# Tuning a nanobody against a phage-associated protein

The surface this nanobody covers is largely helical and rich in hydrophobic side chains, with aromatic rings and a few positive charges among them. It belongs to a phage-associated protein from Neisseriaceae, and the sequence here may be just one domain.

Target: MIKQFEIHGGVKKQLQAYLDAQNTDLKTAMDSEPLNREVAAIVHDGLPAMVKKIYSLEKMQKFFWEKKDLMVEFVAARLAAAEKKPKGSKNTNQKKR

Starting nanobody: DVQLVESGGGSVQAGGSLRLSCAASGRIRDRFLVAWFRQAPGKEREFVVAIVILAGDTSYADSVKGRFTISVDNAKDTVYLQMNSLKPEDTAVYYCAAFDLLGGPGGSPDYWGLGTQVTVSS

Here is the predicted structure of the unmutated complex.
């Protein structure tokens, strides 16, 4: 059984799916203010509820944009480290679960 | 793979002070948020204080505001909790916890320390 909290894997998948849908990579998306805001929203939504109480979406979106080069590195490192994907599978239709 | 080790606990009289340390085996700035929790016997673990490492924003539980201060020493990869004006109700095991961006399951820290006992006598 997978613990109920496997939804965090869903957040990482949501981020990848968003980038795929925008036909872009993380670095390029983060240089676009509208896309940067959406990336920040996806990541924020995956934070624990108690963390969201102390660090609002607005603060996260502001930080993601003001420090976008830093946040690209921070997010990219975590996407790469967390994902031991089987080679090259792509979900052209995100039917999860 | 990151270990968090708390230290600095002990026994103190009411009104006294203690400083807890949470040393990380890896770089503390790679953690998104570090928090202290505490658990008294027979009670649920409760939030005490947190700091967003990169942004510096802090949040304190109402019961400790004005008495406790969280800080970070990036060079030593250590988070501190200065506890002043201690009360008997602060008696608990104090745990350091870390949350990584894009880490484990929502609602749960990615790393926990083993805890350090704080005992405050009347």
């Amino acid at each position: 059984m997978i613990k109920q909290f496997e939804i965090h894997g869903g957040v990482k998948k949501q981020l990848q799916a968003y980038l795929d849908a925008q036909n872009t990579d993380l670095k390029t998306a983060m240089d676009s203010e509208p896309l940067n805001r959406e990336v920040a929203a996806i990541v924020h939504d995956g934070l624990p509820a108690m963390v969201k109480k102390i660090y609002s979406l607005e603060k996260m979106q502001k930080f993601f944009w003001e420090k976008k080069d830093l946040m690209v590195e921070f997010v990219a490192a975590r996407l790469a480290a967390a994902e031991k994907k089987p080679k090259g599978s792509k979900n052209t239709n995100q039917k999860k679960r | 793979d990151v270990q968090l080790v708390e230290s600095g606990g002990g026994s103190v009289q009411a009104g006294g002070s203690l400083r807890l340390s949470c040393a990380a085996s890896g770089r503390i700035r790679d953690r998104f948020l570090v928090a202290w929790f505490r658990q008294a016997p027979g009670k649920e673990r409760e939030f005490v204080v947190a700091i967003v490492i990169l942004a510096g924003d802090t949040s304190y539980a109402d019961s400790v505001k004005g008495r406790f201060t969280i800080s970070v020493d990036n060079a030593k990869d250590t988070v501190y909790l200065q506890m002043n004006s201690l009360k008997p109700e602060d008696t608990a095991v104090y745990y350091c916890a870390a949350f990584d961006l894009l880490g484990g399951p929502g609602g749960s820290p990615d790393y926990w320390g083993l805890g350090t006992q704080v005992t405050v006598s009347s």

All structures and binding changes here come from a computer model's assessment of predicted interfaces, and none is measured. Residues are numbered sequentially along each chain, without an antibody numbering scheme. Each design is built on and compared with the best so far, called the reference. Mutations are always in the binder.

## 1. What does D30S do in CDR1?

Prediction: Binding is essentially unchanged. The binder's Asp30 hydrogen-bonds to the target's Arg78 through its backbone, and serine does the same. A backbone bond needs no particular side chain, which probably explains the tolerance.

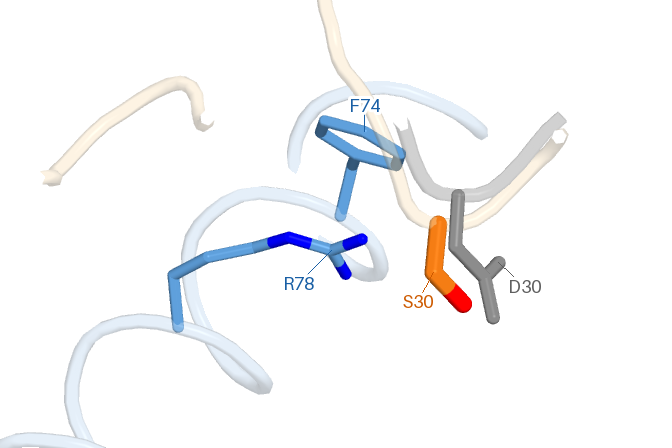
D30S beside the target's Phe74 and Arg78, with the old side chain in gray, the new one in orange and target residues in blue. These views use one predicted model apiece and draw its polar contacts as dashes; the text counts only contacts that most of the models share.

## 2. How does L102Y fare in CDR3?

Prediction: It scores level with the reference. Leu102 lies against the target's Val11, Val43, Arg78 and Leu79. Tyrosine loses Val43 and keeps the rest, so the larger ring finds no new partner.

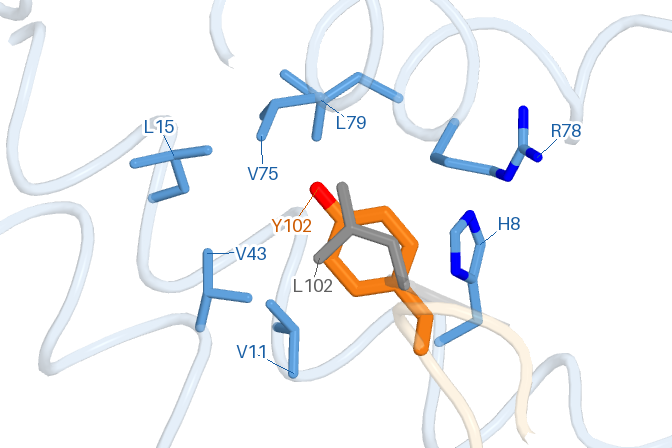
L102Y with target residues including Val11, Val43, Arg78 and Leu79.

## 3. What happens when A55P, G104A and S108N come together?

Prediction: The combination makes little difference. In CDR2, Pro55 meets the target's Phe63, where alanine met the target's Tyr55. In CDR3, position 104 loses a faint contact with target His8, position 108 trades a brush with Pro48 for one with Lys3, and the binder's Pro105 picks up target Glu6. The individual effects cannot be separated.

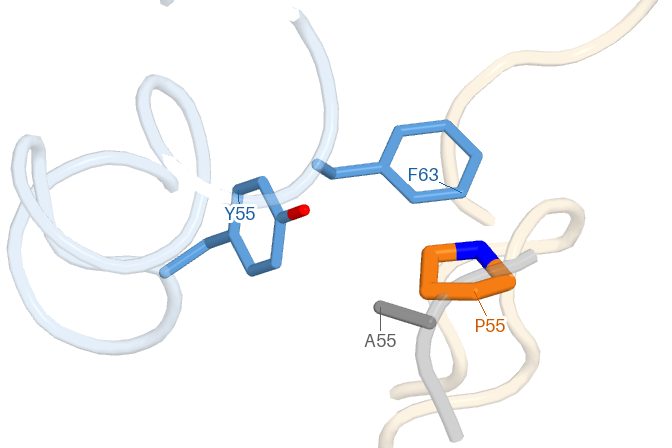
A55P with the target's Tyr55 and Phe63.

## 4. What follows from R29Y in CDR1?

Prediction: Binding holds steady. Arg29 only grazes the target's Phe74, and tyrosine grazes both Phe74 and Leu70. Neither long side chain settles firmly onto this patch.

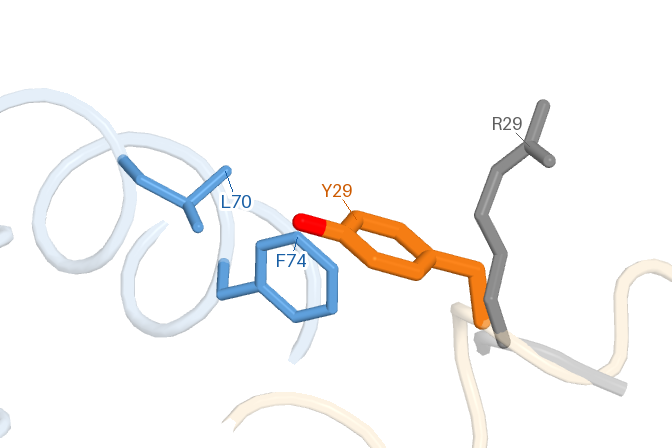
R29Y near the target's Leu70 and Phe74.

## 5. Does F99W change how CDR3 holds on?

Prediction: It scores about the same. Tryptophan covers the target's Pro48, Met50 and Val51 just as phenylalanine does. This nonpolar patch appears to accept either ring without rewarding the extra bulk.

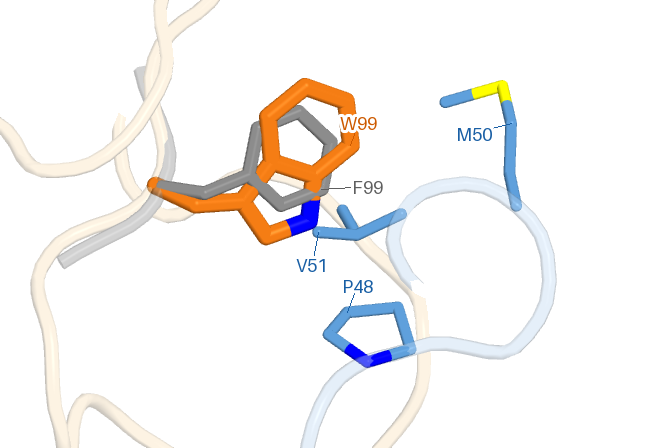
F99W against the target's Pro48, Met50 and Val51.

## 6. What is the effect of R31P in CDR1?

Prediction: There is no clear change. Arg31 sits near the target's Arg78, a pairing of like charges, while proline has no lasting contact. As the binder shifts, its Asp30 reaches target Phe74 and its Arg29 moves against Arg78, so one repulsion may simply replace another.

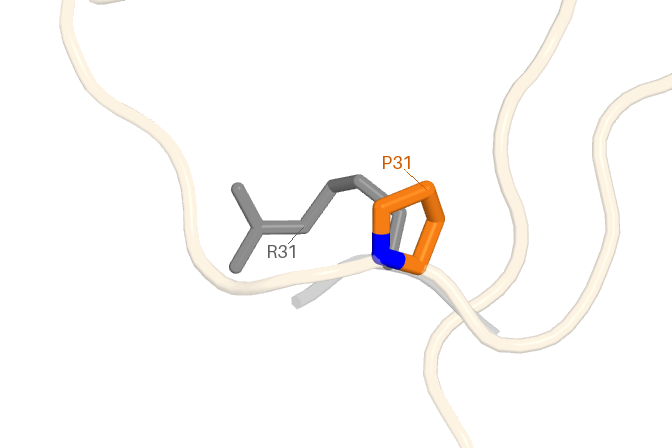
R31P, with no target residue close enough to draw.

## 7. Where does L33Y leave the design?

Prediction: It ends up even with the reference. Leucine and tyrosine at this CDR1 position both rest on the target's Val51 and Ile54. The pose adjusts and the neighboring Phe32 loses target Leu47, with no evident net effect.

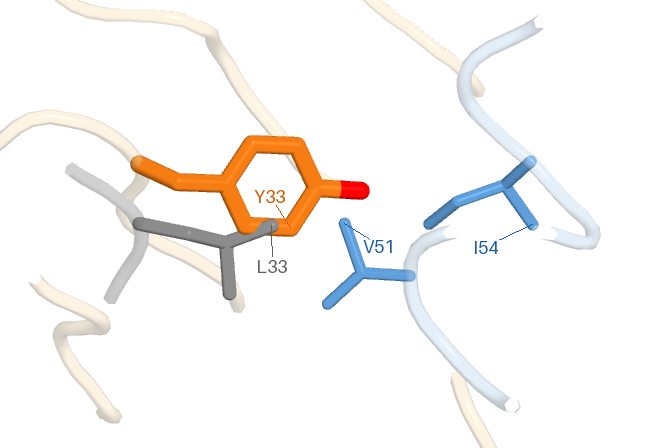
L33Y with the target's Val51 and Ile54.

## 8. How does CDR2 respond to L54T?

Prediction: Binding stays much as it is. Leu54 touches the target's Phe63 and Phe74, and the smaller, more polar threonine keeps only Phe74. The lost contact seems to matter little. With no mutation yet carried forward, the starting nanobody remains the reference.

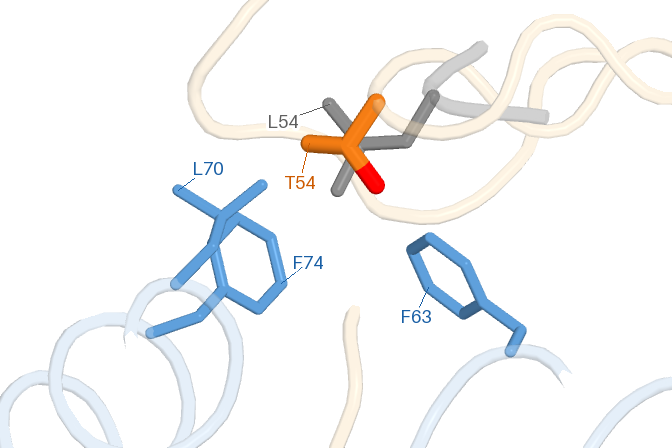
L54T with the target's Phe63, Leu70 and Phe74.

## 9. What do A55I, F99Y and L102I do together?

Prediction: This design is a better predicted binder and becomes the reference. In CDR2, position 55 moves from the target's Tyr55 to Phe63 and Lys67, where isoleucine offers more nonpolar surface than alanine. In CDR3, Tyr99 keeps target Pro48 and Val51 but drops Met50, while Ile102 leaves the leucine's partners for Lys12.

The whole binder resettles, bringing its Phe32 onto target Val43, its framework Phe47 onto Val51 and its Val52 onto Phe63. The gain may come from this new seating, and no single mutation can take the credit.

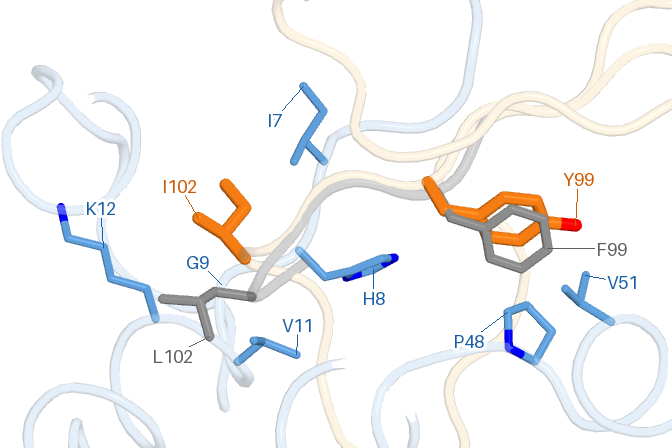
L102I and F99Y near the target's Val11, Lys12, Pro48 and Val51, with the old binder laid onto the new pose.

## 10. What comes of V52W in CDR2?

Prediction: The mutation is predicted to strengthen binding greatly, and it joins the reference. Val52 reaches the target's Tyr55 and Phe63. Tryptophan keeps both and extends to Met60, Phe64 and Met71. Aromatic rings and flexible methionines make good partners for a broad indole, which probably fills space that valine leaves open.

The pose moves too. The binder's Leu33 gains target Tyr55, while its Phe32 lets go of Val43 and Phe74 and its Phe47 leaves Val51.

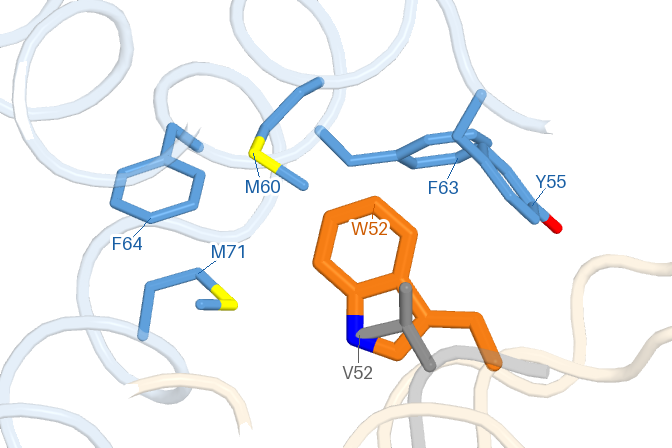
V52W among the target's Tyr55, Met60, Phe63, Phe64 and Met71.

## 11. How does CDR1 take R29S?

Prediction: The design scores far below the reference, which keeps arginine. Arg29 has only a glancing contact with the target's Phe74, serine has no stable one, and the pose shifts. So small a loss does not explain the drop. Tyrosine is tolerated in design 4, so side-chain size may matter, though that comparison uses an earlier reference.

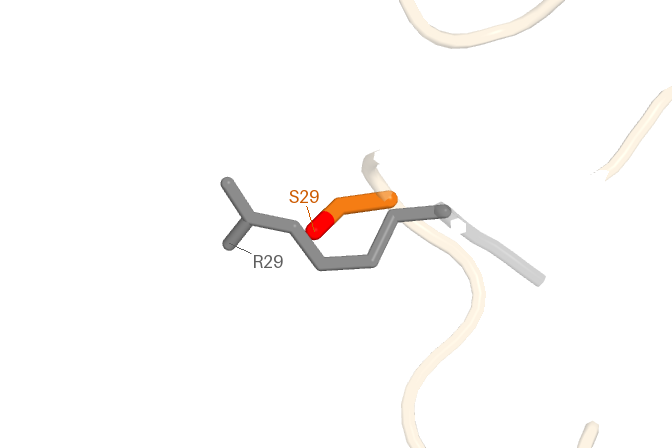
R29S, with no target residue near enough to show.

## 12. What does G107P do to CDR3?

Prediction: It is a poorer predicted binder, so glycine stays. Gly107 has no regular partner, whereas proline lightly touches the target's Pro48 and the binder moves. The contacts offer no clear cause, but proline may restrict a backbone that needs glycine's freedom.

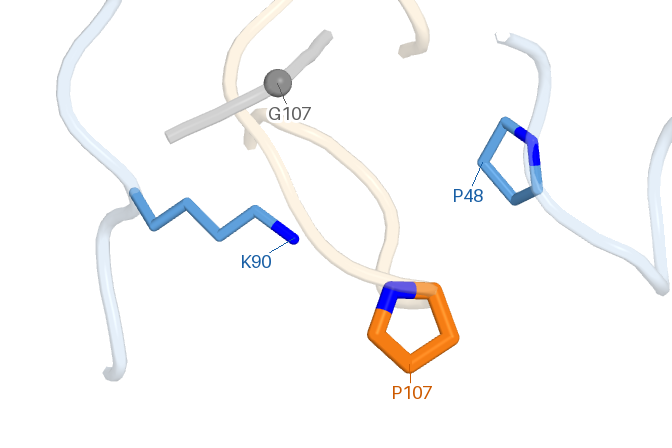
G107P with the target's Pro48 and Lys90, the old binder laid onto the new pose.

## 13. Does D100E make a difference in CDR3?

Prediction: It scores above the reference and is carried forward. Glutamate keeps the negative charge, adds a methylene and, like aspartate, only skims the target's Leu47. Nearby, the binder's Pro105 gains a contact with target Gly9. The benefit may therefore be indirect, through the way the loop sits.

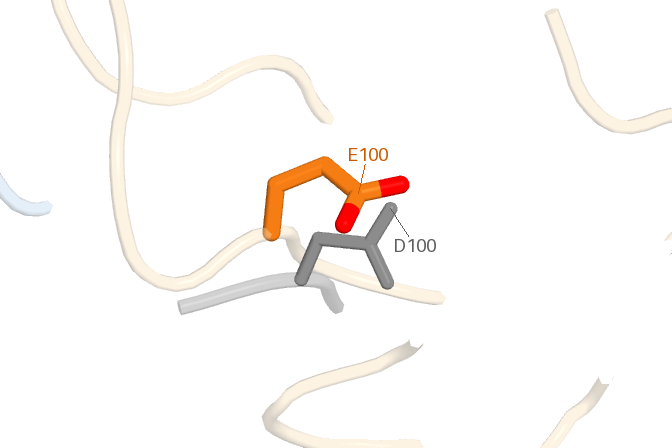
D100E, with no target residue within drawing range.

## 14. What happens with D57G in CDR2?

Prediction: This mutation is predicted to weaken binding sharply and is not kept. Asp57 hydrogen-bonds to the target's Tyr55 through both backbone and side chain, lies against Tyr55 and Phe63, and forms a salt bridge with Lys59. Glycine retains only the backbone bond.

As the pose shifts, the binder's Ser59 gains target Ile54, but its Asp30 loses a salt bridge to Arg78, its Phe32 loses Met60 and its Pro105 loses Gly9. The aspartate appears to help position the whole nanobody.

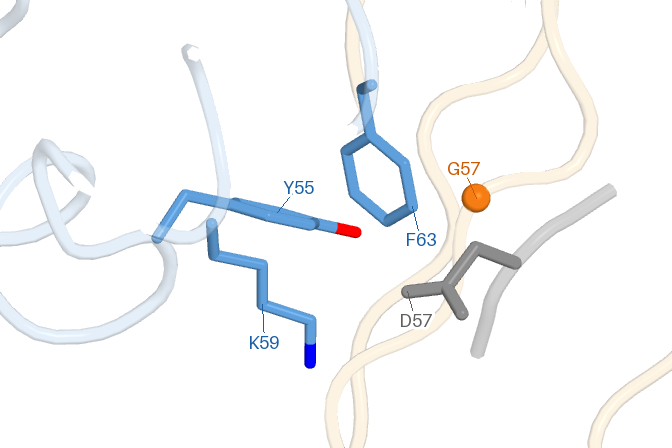
D57G with the target's Tyr55, Lys59 and Phe63.

## 15. And what about D57M?

Prediction: It is a much poorer predicted binder, and the reference stands. Methionine preserves the backbone bond to the target's Tyr55 and the packing against Tyr55 and Phe63. It lacks the side-chain hydrogen bond and the Lys59 salt bridge, and the binder adopts a different pose. Alongside the glycine result, this suggests that the carboxylate matters and bulk cannot replace it.

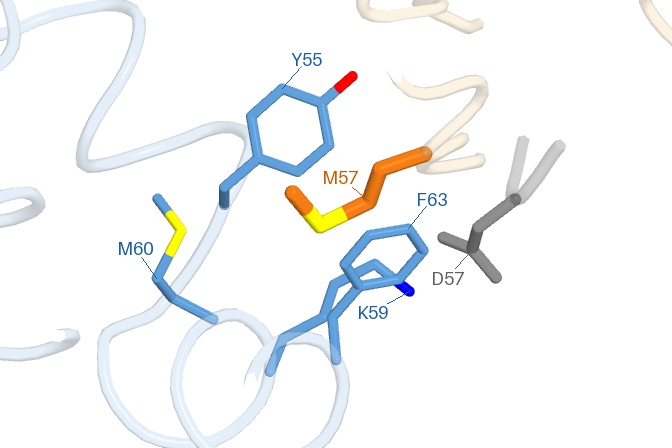
D57M with the target's Tyr55, Lys59, Met60 and Phe63.

## 16. What is the result of W52G in CDR2?

Prediction: The design falls far below the reference, so tryptophan stays. Glycine gives up the target's Met60, Phe63, Phe64 and Met71 and makes only faint contact with Ile54 and Tyr55.

In the shifted pose, the binder's Phe32 gains packing and a backbone hydrogen bond with target Tyr55, and its Leu33 gains Ile54. Meanwhile the Asp30 salt bridge breaks, and framework residues Phe37 and Phe47 lose target Met50 and Ile54, respectively. Together with the valine comparison, this points to a site that favors a large side chain.

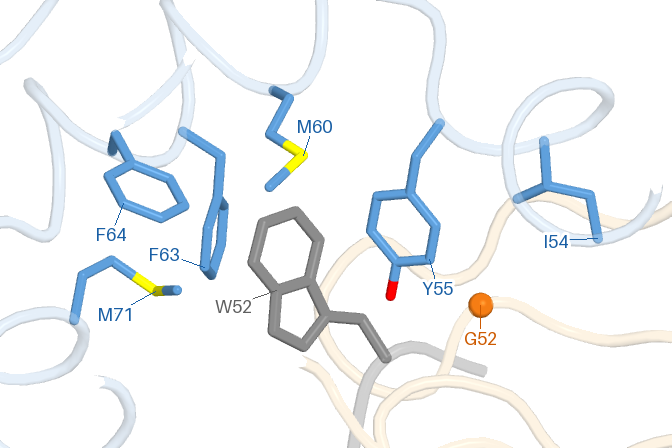
W52G with the target's Ile54, Tyr55, Met60, Phe63, Phe64 and Met71.

## The resulting nanobody

The best overall is design 13, carrying V52W, A55I, F99Y, D100E and L102I. Its interface is modelled with confidence, and it is predicted to bind far better than the starting nanobody.

Final sequence: DVQLVESGGGSVQAGGSLRLSCAASGRIRDRFLVAWFRQAPGKEREFVVAIWILIGDTSYADSVKGRFTISVDNAKDTVYLQMNSLKPEDTAVYYCAAYELIGGPGGSPDYWGLGTQVTVSS

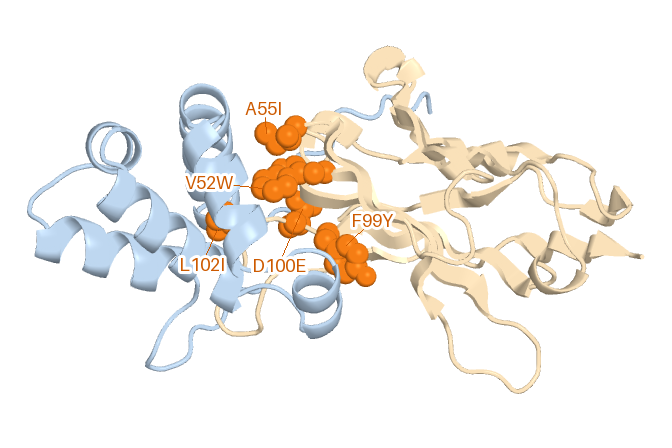
The final complex, with the target in pale blue, the binder in pale orange and side chains that differ from the start as orange spheres.

## What this target wants from a binder

The predictions favor two anchors in CDR2. One is a large aromatic at position 52, where tryptophan meets the target's Tyr55, Met60, Phe63, Phe64 and Met71. The other is aspartate at 57, placed to bond with target Tyr55 and Lys59.

Mostly nonpolar side chains surround them. In CDR2, Leu54 covers target Leu70 and Phe74, and Ile55 covers Phe63 and Lys67. In CDR3, Tyr99 sits on target Pro48 and Val51, Leu101 on Val43 and Phe74, and Ile102 on Val11 and Arg78. The binder's Phe32, Leu33, Phe37 and Phe47 extend this coverage across the target's stretch from Leu47 to Met60. Polar support comes from the binder's Asp30 pairing with target Arg78 and a backbone bond from its Ser108 to target Gly46. Glutamate is preferred to aspartate at 100, perhaps for loop shape.

The predictions argue against shrinking position 52, removing the carboxylate at 57, placing serine at 29 or stiffening 107 with proline. Larger aromatics at 33, 99 and 102, each tried alone in the starting design, bring no predicted gain. Extra bulk appears to pay where it reaches new hydrophobic surface.